Mutations in a minibinder against a RimJ/RimL family N-acetyltransferase

Target, an Actinomycetes RimJ/RimL family protein N-acetyltransferase: MSVVGGRIGGGASGPAAGPKEEPPMLLRDVEPGDVDAYVRMRCDPVMMAELGGPAPREGIEAKVEKDAATTASGETWIKMIVPDAGRPAAVAGSVSLWSHDLDGPTISEIGWMVLPEYQGRGLGKRAVRAVLESARDTDQWGLIHAYPATTNAPSNGICRSLGFHFAGEQDLPFADRVLRVNHWTIDPRTDLA

Starting binder: MSFKGFSPEIQKKLKELVEKGKKAKTEEELLRLQKQTYELTVYDEKKSGVRFIFAKLYKRLME

Folding the sequences together gives this model.
Amino acid sequence: MSVVGGRIGGGASGPAAGPKEEPPMLLRDVEPGDVDAYVRMRCDPVMMAELGGPAPREGIEAKVEKDAATTASGETWIKMIVPDAGRPAAVAGSVSLWSHDLDGPTISEIGWMVLPEYQGRGLGKRAVRAVLESARDTDQWGLIHAYPATTNAPSNGICRSLGFHFAGEQDLPFADRVLRVNHWTIDPRTDLA
Amino acid sequence: MSFKGFSPEIQKKLKELVEKGKKAKTEEELLRLQKQTYELTVYDEKKSGVRFIFAKLYKRLME
Repeated sequence: MSVVGGRIGGGASGPAAGPKEEPPMLLRDVEPGDVDAYVRMRCDPVMMAELGGPAPREGIEAKVEKDAATTASGETWIKMIVPDAGRPAAVAGSVSLWSHDLDGPTISEIGWMVLPEYQGRGLGKRAVRAVLESARDTDQWGLIHAYPATTNAPSNGICRSLGFHFAGEQDLPFADRVLRVNHWTIDPRTDLA
Repeated sequence: MSFKGFSPEIQKKLKELVEKGKKAKTEEELLRLQKQTYELTVYDEKKSGVRFIFAKLYKRLME
């Protein structure tokens, strides 16, 4: 935390904007122009501390370009969180929904990141809800899994408040370490609160 | 075993790391191999289920 608690700029920041003062949030597909946002999220050791450590700066442009092409196919969803739809280049974070079938049945997984200056405003919850609502409207995903670190109180709070079911704790490797995670599941067609 | 979204060359290397992980006898060796999979995927764990394969190997090793 960069500031003293109980003052503006902390994790328990001052009151969120009132309901009628919030700008419309936009979720948009990742675009090749999102390089700065990727650097801020993926190359920052603090942001990546529970996600296997920071990516090297070299190659981020290629990664963004590949991700933009991948999301255009619809096979993987990579949505940028834009807190003010009138400023689509100002990115607060991302929500991703993907699947893997490496060792058995296809598993759908959701993950998200919110930049520090945008935390504490409910943007993460609103964005995850919007992605889950979109998933509810398709047959593409089925049961969706999330694996936040047990120490990540904000992310676990989002899972709980949106109607995810707790499936237990487990050890999940990330890069050079093993993290203790909570395993959450949601069927967006039946469980979304 | 499928590593959808990666080149055939990367898929082959990931399979080789998994096979080495199955033979690993220490936590240190397993975590080193796991880190190589993370680096090989260009720090893009979103499309790779390989961390769940390594979770099973880790659990088995620690039993």

The site includes a largely hydrophobic stretch of the target, L172 to V178, a region around W98, L102 and E109, and a charged helix bearing K63, K66 and D67. All structures and binding effects described here come from computation, not experiment. Mutations are always in the binder, and each trial is made from and compared with the running best, initially the starting design.

Trial 1. Y38F+Y58E lowers predicted affinity. In binder helix 2, Y38 hydrogen-bonds to the backbone of target L51 and G53; phenylalanine lacks the hydroxyl and instead rests against target F174 and A175. In helix 3, E58 keeps the tyrosine's contact with target V178 but loses D171. Either loss could contribute.

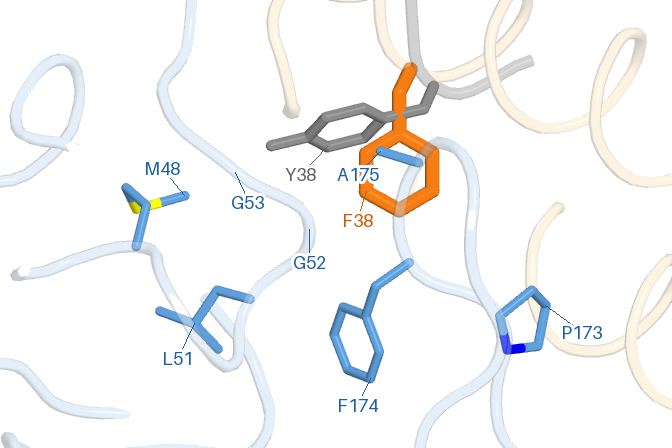
Y38F near target L51, G53, F174 and A175, with the old side chain gray, the new one orange and target residues blue. These views use one predicted model apiece and draw its polar contacts as dashes; some don't hold up in repeat predictions, and the text doesn't count them.

Trial 2. Y38V+D44Y ranks far lower. The variant cannot be placed reliably, so its contacts are unknown. Valine is probably too short to reach the target backbone as Y38 does, and tyrosine at loop position 44 cannot replace the aspartate's salt bridge to target K63.

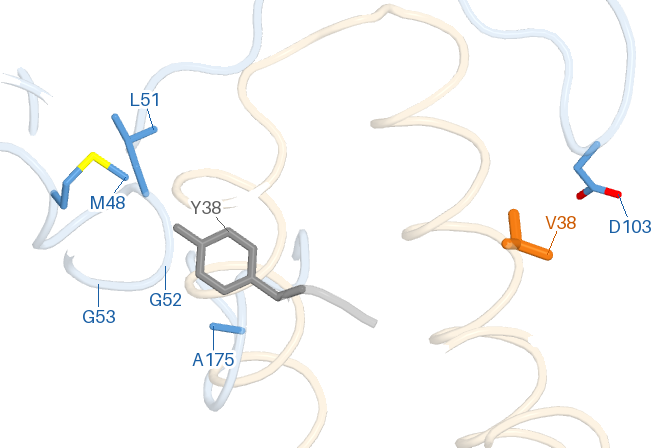
Y38V laid onto the earlier design's pose, near target L51, G52, G53 and A175.

Trial 3. With Y43Q+K47R+R51I, computed binding goes down sharply, and the pose is again uncertain. Binder Y43 originally lies against target A55 and P56, while K47 only grazes the surface. Binder R51, in helix 3, pairs with target E109 and lies along L172 and F174. Isoleucine cannot supply that charge, one plausible cause of the drop.

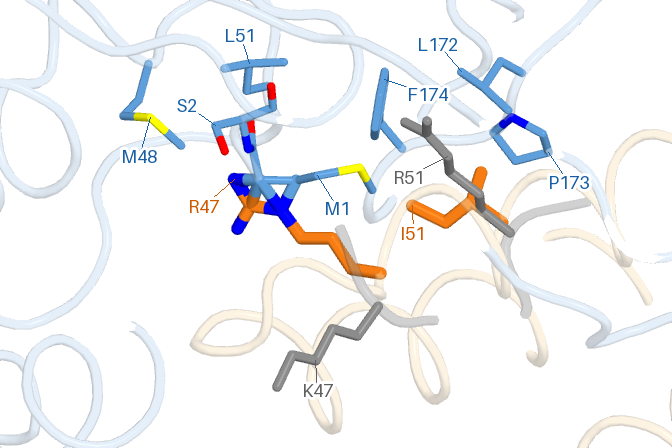
R51I and K47R, shown with target M1, L172, P173 and F174.

Trial 4. E45Q+V50L is expected to be a much weaker binder. Both helix 3 positions gain contact: Q45 hydrogen-bonds to target T76, and L50 settles against target L102. However, binder L31 leaves target D176 and R177, and Y38 loses its bond to target L51. Losses along helix 2 may outweigh the local gains.

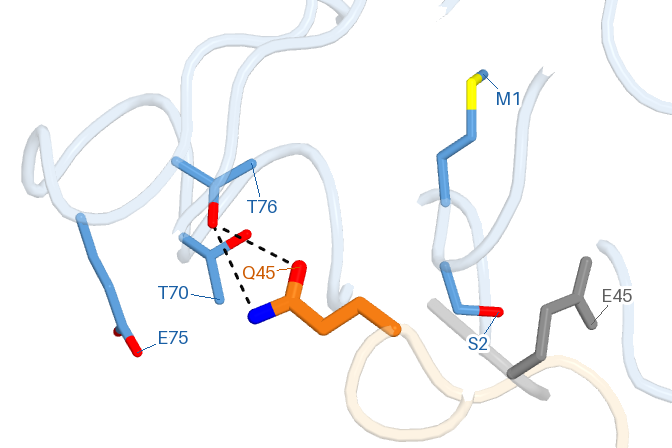
E45Q, with the old binder laid onto the new pose, near target T70, E75 and T76.

Trial 5. Q36E+K47R leaves predicted affinity about unchanged and is not kept. Position 36 in helix 2 makes no lasting target contact with either residue. R47 gains a salt bridge to target D67 and contact with W98, but nearby target K63 may repel it. This suggests that K47R was not the main problem in trial 3.

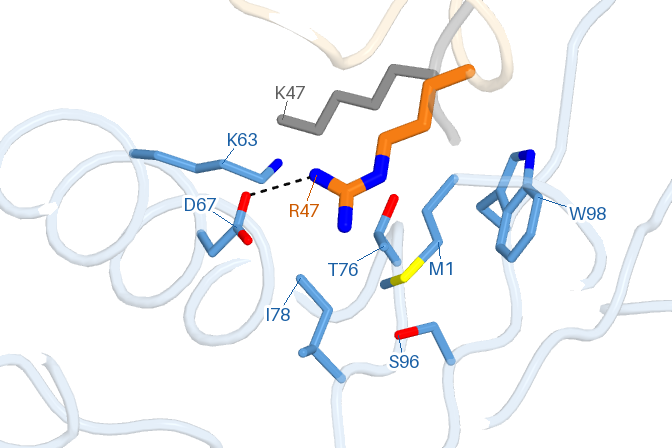
K47R near target K63, D67 and W98.

Trial 6. F3M+M62K ranks higher and becomes the running best. Methionine at loop position 3 covers target L102 as phenylalanine did, and position 62 in helix 3 stays off the target. Elsewhere, binder K4 reaches target E75 and E45 bonds to the target A175 backbone, while Y38 loses its bond to target L51. The mutated residues' own contacts do not explain the gain.

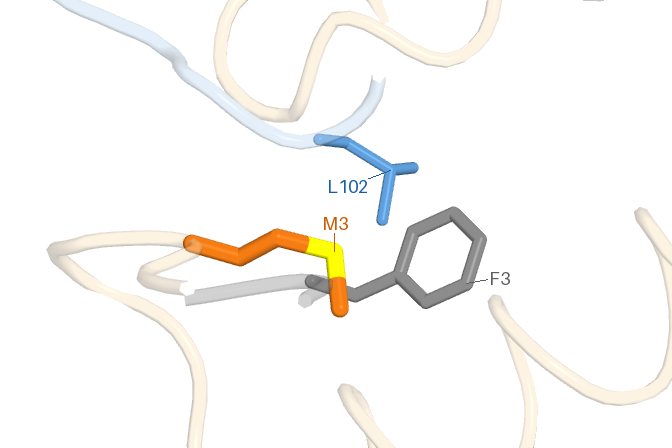
F3M beside target L102.

Trial 7. Predicted affinity rises with Q34L+K47G, and both mutations are carried forward. In helix 2, L34 gives up the glutamine's hydrogen bonds to the backbone of target A175 and R177 and lies against P173 and F174, nonpolar partners suited to leucine. G47 removes a positive charge near target K63, along with contacts to T76 and W98. The pose shifts, and binder E45 takes over from D44 in pairing with target K63. Either mutation could be responsible.

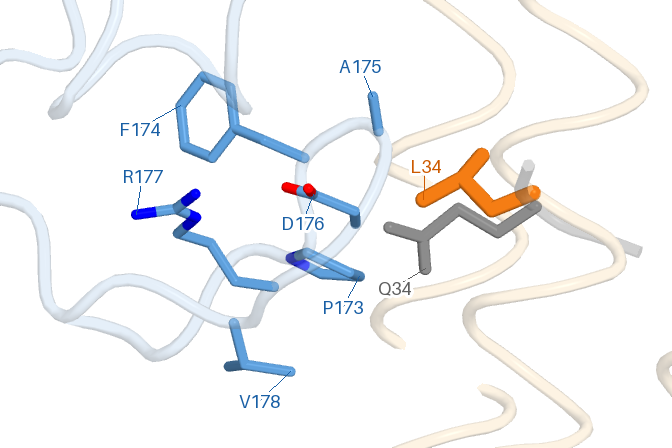
Q34L beside the target stretch from P173 to V178.

Trial 8. M1N+R51Y brings a large fall in predicted affinity. At the binder's N-terminus, asparagine loses the methionine's hydrophobic contact with target L102. Y51 touches target M1 and F174 but loses both L172 and the E109 salt bridge. As in trial 3, an uncharged residue here appears a poor substitute, though M1N may share the cost.

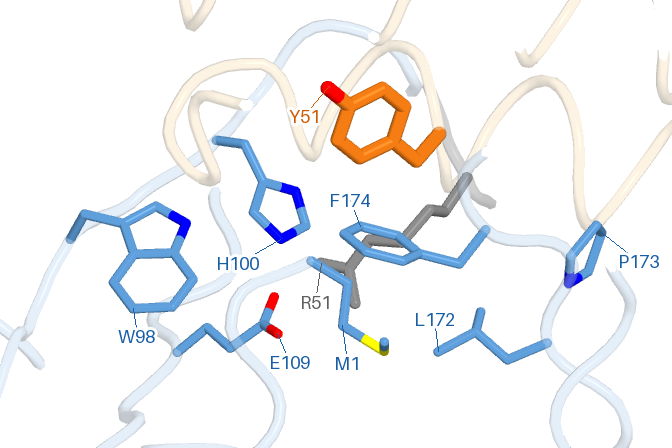
R51Y near target M1, E109, L172 and F174.

Trial 9. For L31K+E45Y, predicted affinity is much lower. In helix 2, L31 lies against target R177 and V178, whereas lysine only brushes D176. Y45 turns toward target F174 and A175, giving up the glutamate's K63 salt bridge and W98 contacts. Binder D44 pairs with target K63 again, but apparently does not compensate.

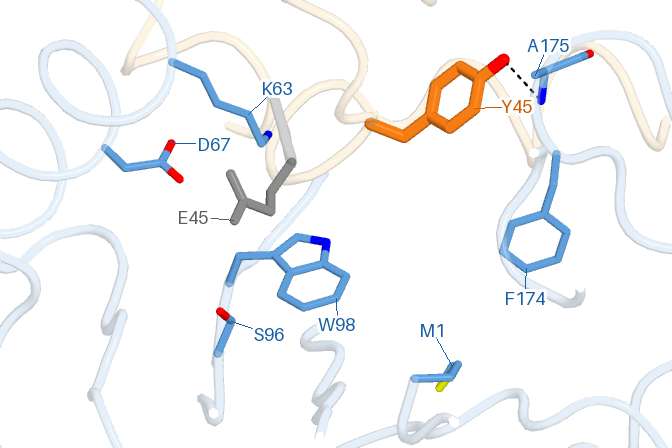
E45Y among target K63, W98, F174 and A175.

Trial 10. Computed binding goes down with G47E+S48Y+F52H, all in helix 3. E47 only skims the target, and Y48 finds no stable partner. H52 retains the phenylalanine's contacts with target H100, Y147 and L172 and adds a hydrogen bond to E109. Binder E45, however, loses its K63 salt bridge and backbone bond to W98, perhaps because its larger neighbors displace it.

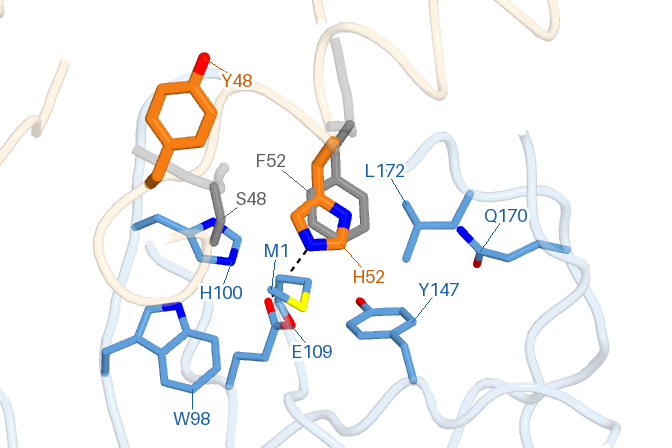
F52H and S48Y, shown with target W98, H100, E109, Y147 and L172.

Trial 11. Y43V+R51D+K56H ranks far lower, and the pose moves. V43 loses the tyrosine's contacts with target A55, P56 and K63. D51 is short and carries the same charge as target E109, the arginine's partner. In helix 3, H56 loses the lysine's salt bridge to target D103. All three changes could plausibly contribute.

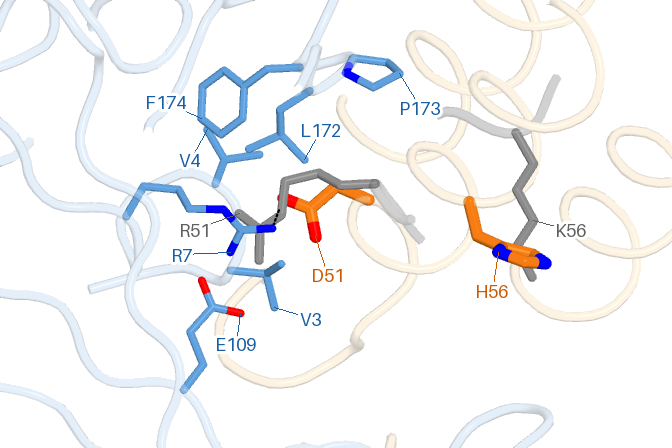
R51D and K56H, shown with target E109, L172, P173 and F174.

Trial 12. M3F+K15E ranks about level with the running best and is not kept. The restored phenylalanine covers target L102 as methionine does, and position 15 in helix 1 stays clear of the target. Either hydrophobic residue seems acceptable at position 3.

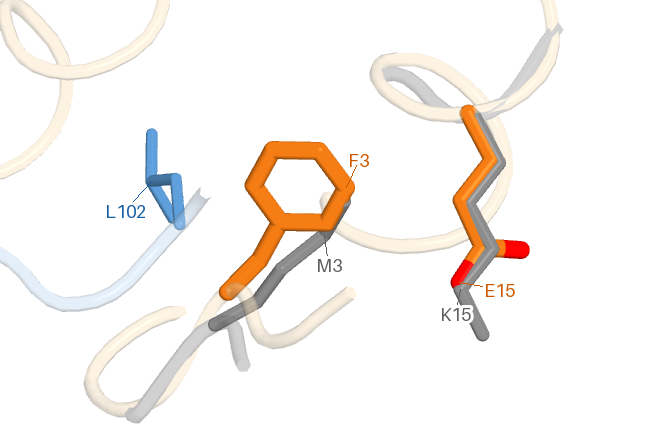
M3F and K15E, shown with target L102.

Trial 13. S2T+L31Y is expected to be a weaker binder. In the N-terminal loop, T2 bonds to target D101 through its backbone, replacing the serine's side-chain bond. Y31 touches target D176 but loses R177 and V178. Together with trial 9, this suggests that leucine fits here better than lysine or tyrosine, although neither was tested alone.

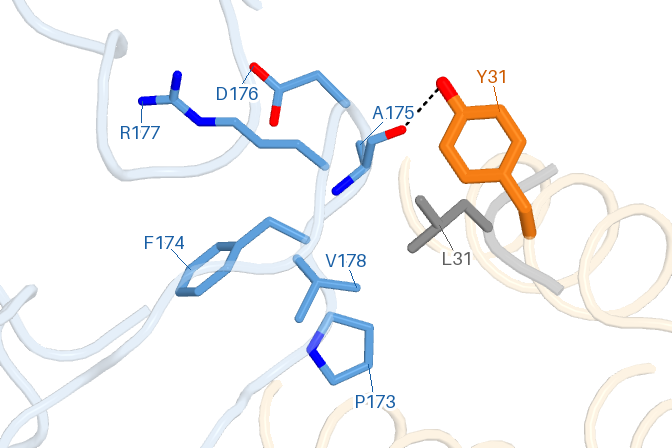
L31Y beside target D176, R177 and V178.

Trial 14. With M3F+K15E+T37I, predicted affinity rises, and all three mutations are kept. F3 again covers target L102, and E15 remains off the interface. Only T37I distinguishes this variant from trial 12, so it probably accounts for the gain, yet neither residue at this helix 2 position steadily touches the target. The effect may be indirect: binder K35 gains a salt bridge to target D176, and the G5 backbone bonds to target K66.

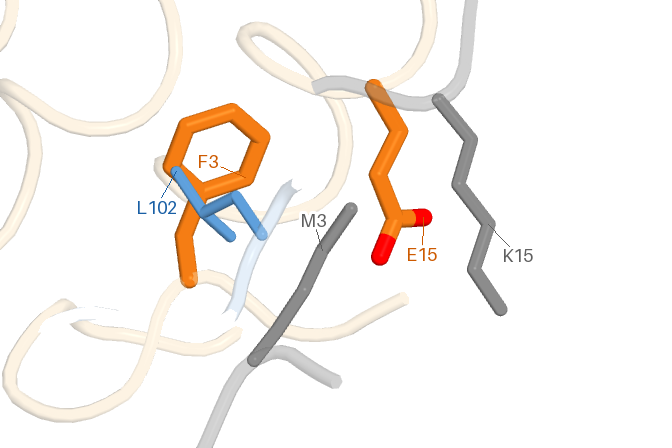
M3F and K15E, shown with target L102.

Trial 15. Predicted affinity falls steeply with F6N+F52Q+K56D. N6, in the N-terminal loop, gains a hydrogen bond to target K66. However, Q52 loses the ring's packing against target H100, D103, Y147 and L172, and D56 replaces the salt-bridge partner of target D103 with a like charge. The helix 3 losses likely dominate.

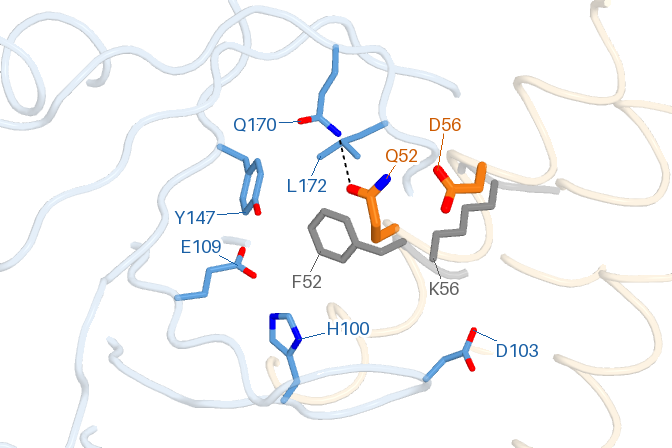
F52Q and K56D near target H100, D103, Y147 and L172.

The overall best design comes from trial 14. It carries K15E+Q34L+T37I+K47G+M62K, with position 3 back to phenylalanine. It ranks far higher than the start, and its interface is predicted with confidence.

Final binder: MSFKGFSPEIQKKLEELVEKGKKAKTEEELLRLLKQIYELTVYDEKGSGVRFIFAKLYKRLKE

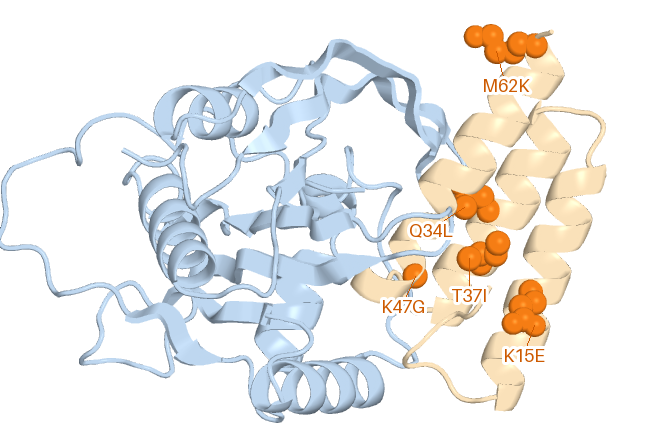
The final complex, with the target pale blue, the binder pale orange and side chains that differ from the start as orange spheres.

Because mutations were made in combination, most preferences at individual positions remain inferences. The predictions favor nonpolar side chains along the target's P173 to V178 stretch, supplied by binder L31 and L34, with isoleucine at 37 apparently helping indirectly. They favor tyrosines at binder positions 38 and 43, an aromatic ring at 52 against target H100, Y147 and L172, and hydrophobic residues at 1 and 3 over target L102.

The favored charges complement the target's: binder R51 pairs with target E109, K56 with D103, and K35 with D176, while binder D44 and E45 meet target K63. Glycine at 47 accompanies the higher-ranking pose. The predictions argue against removing or reversing the charges at 44, 45, 51 and 56, shrinking the aromatic residues at 38, 43 and 52, or placing lysine or tyrosine at 31. A new hydrogen bond is not expected to be enough when established packing or salt bridges are lost with it.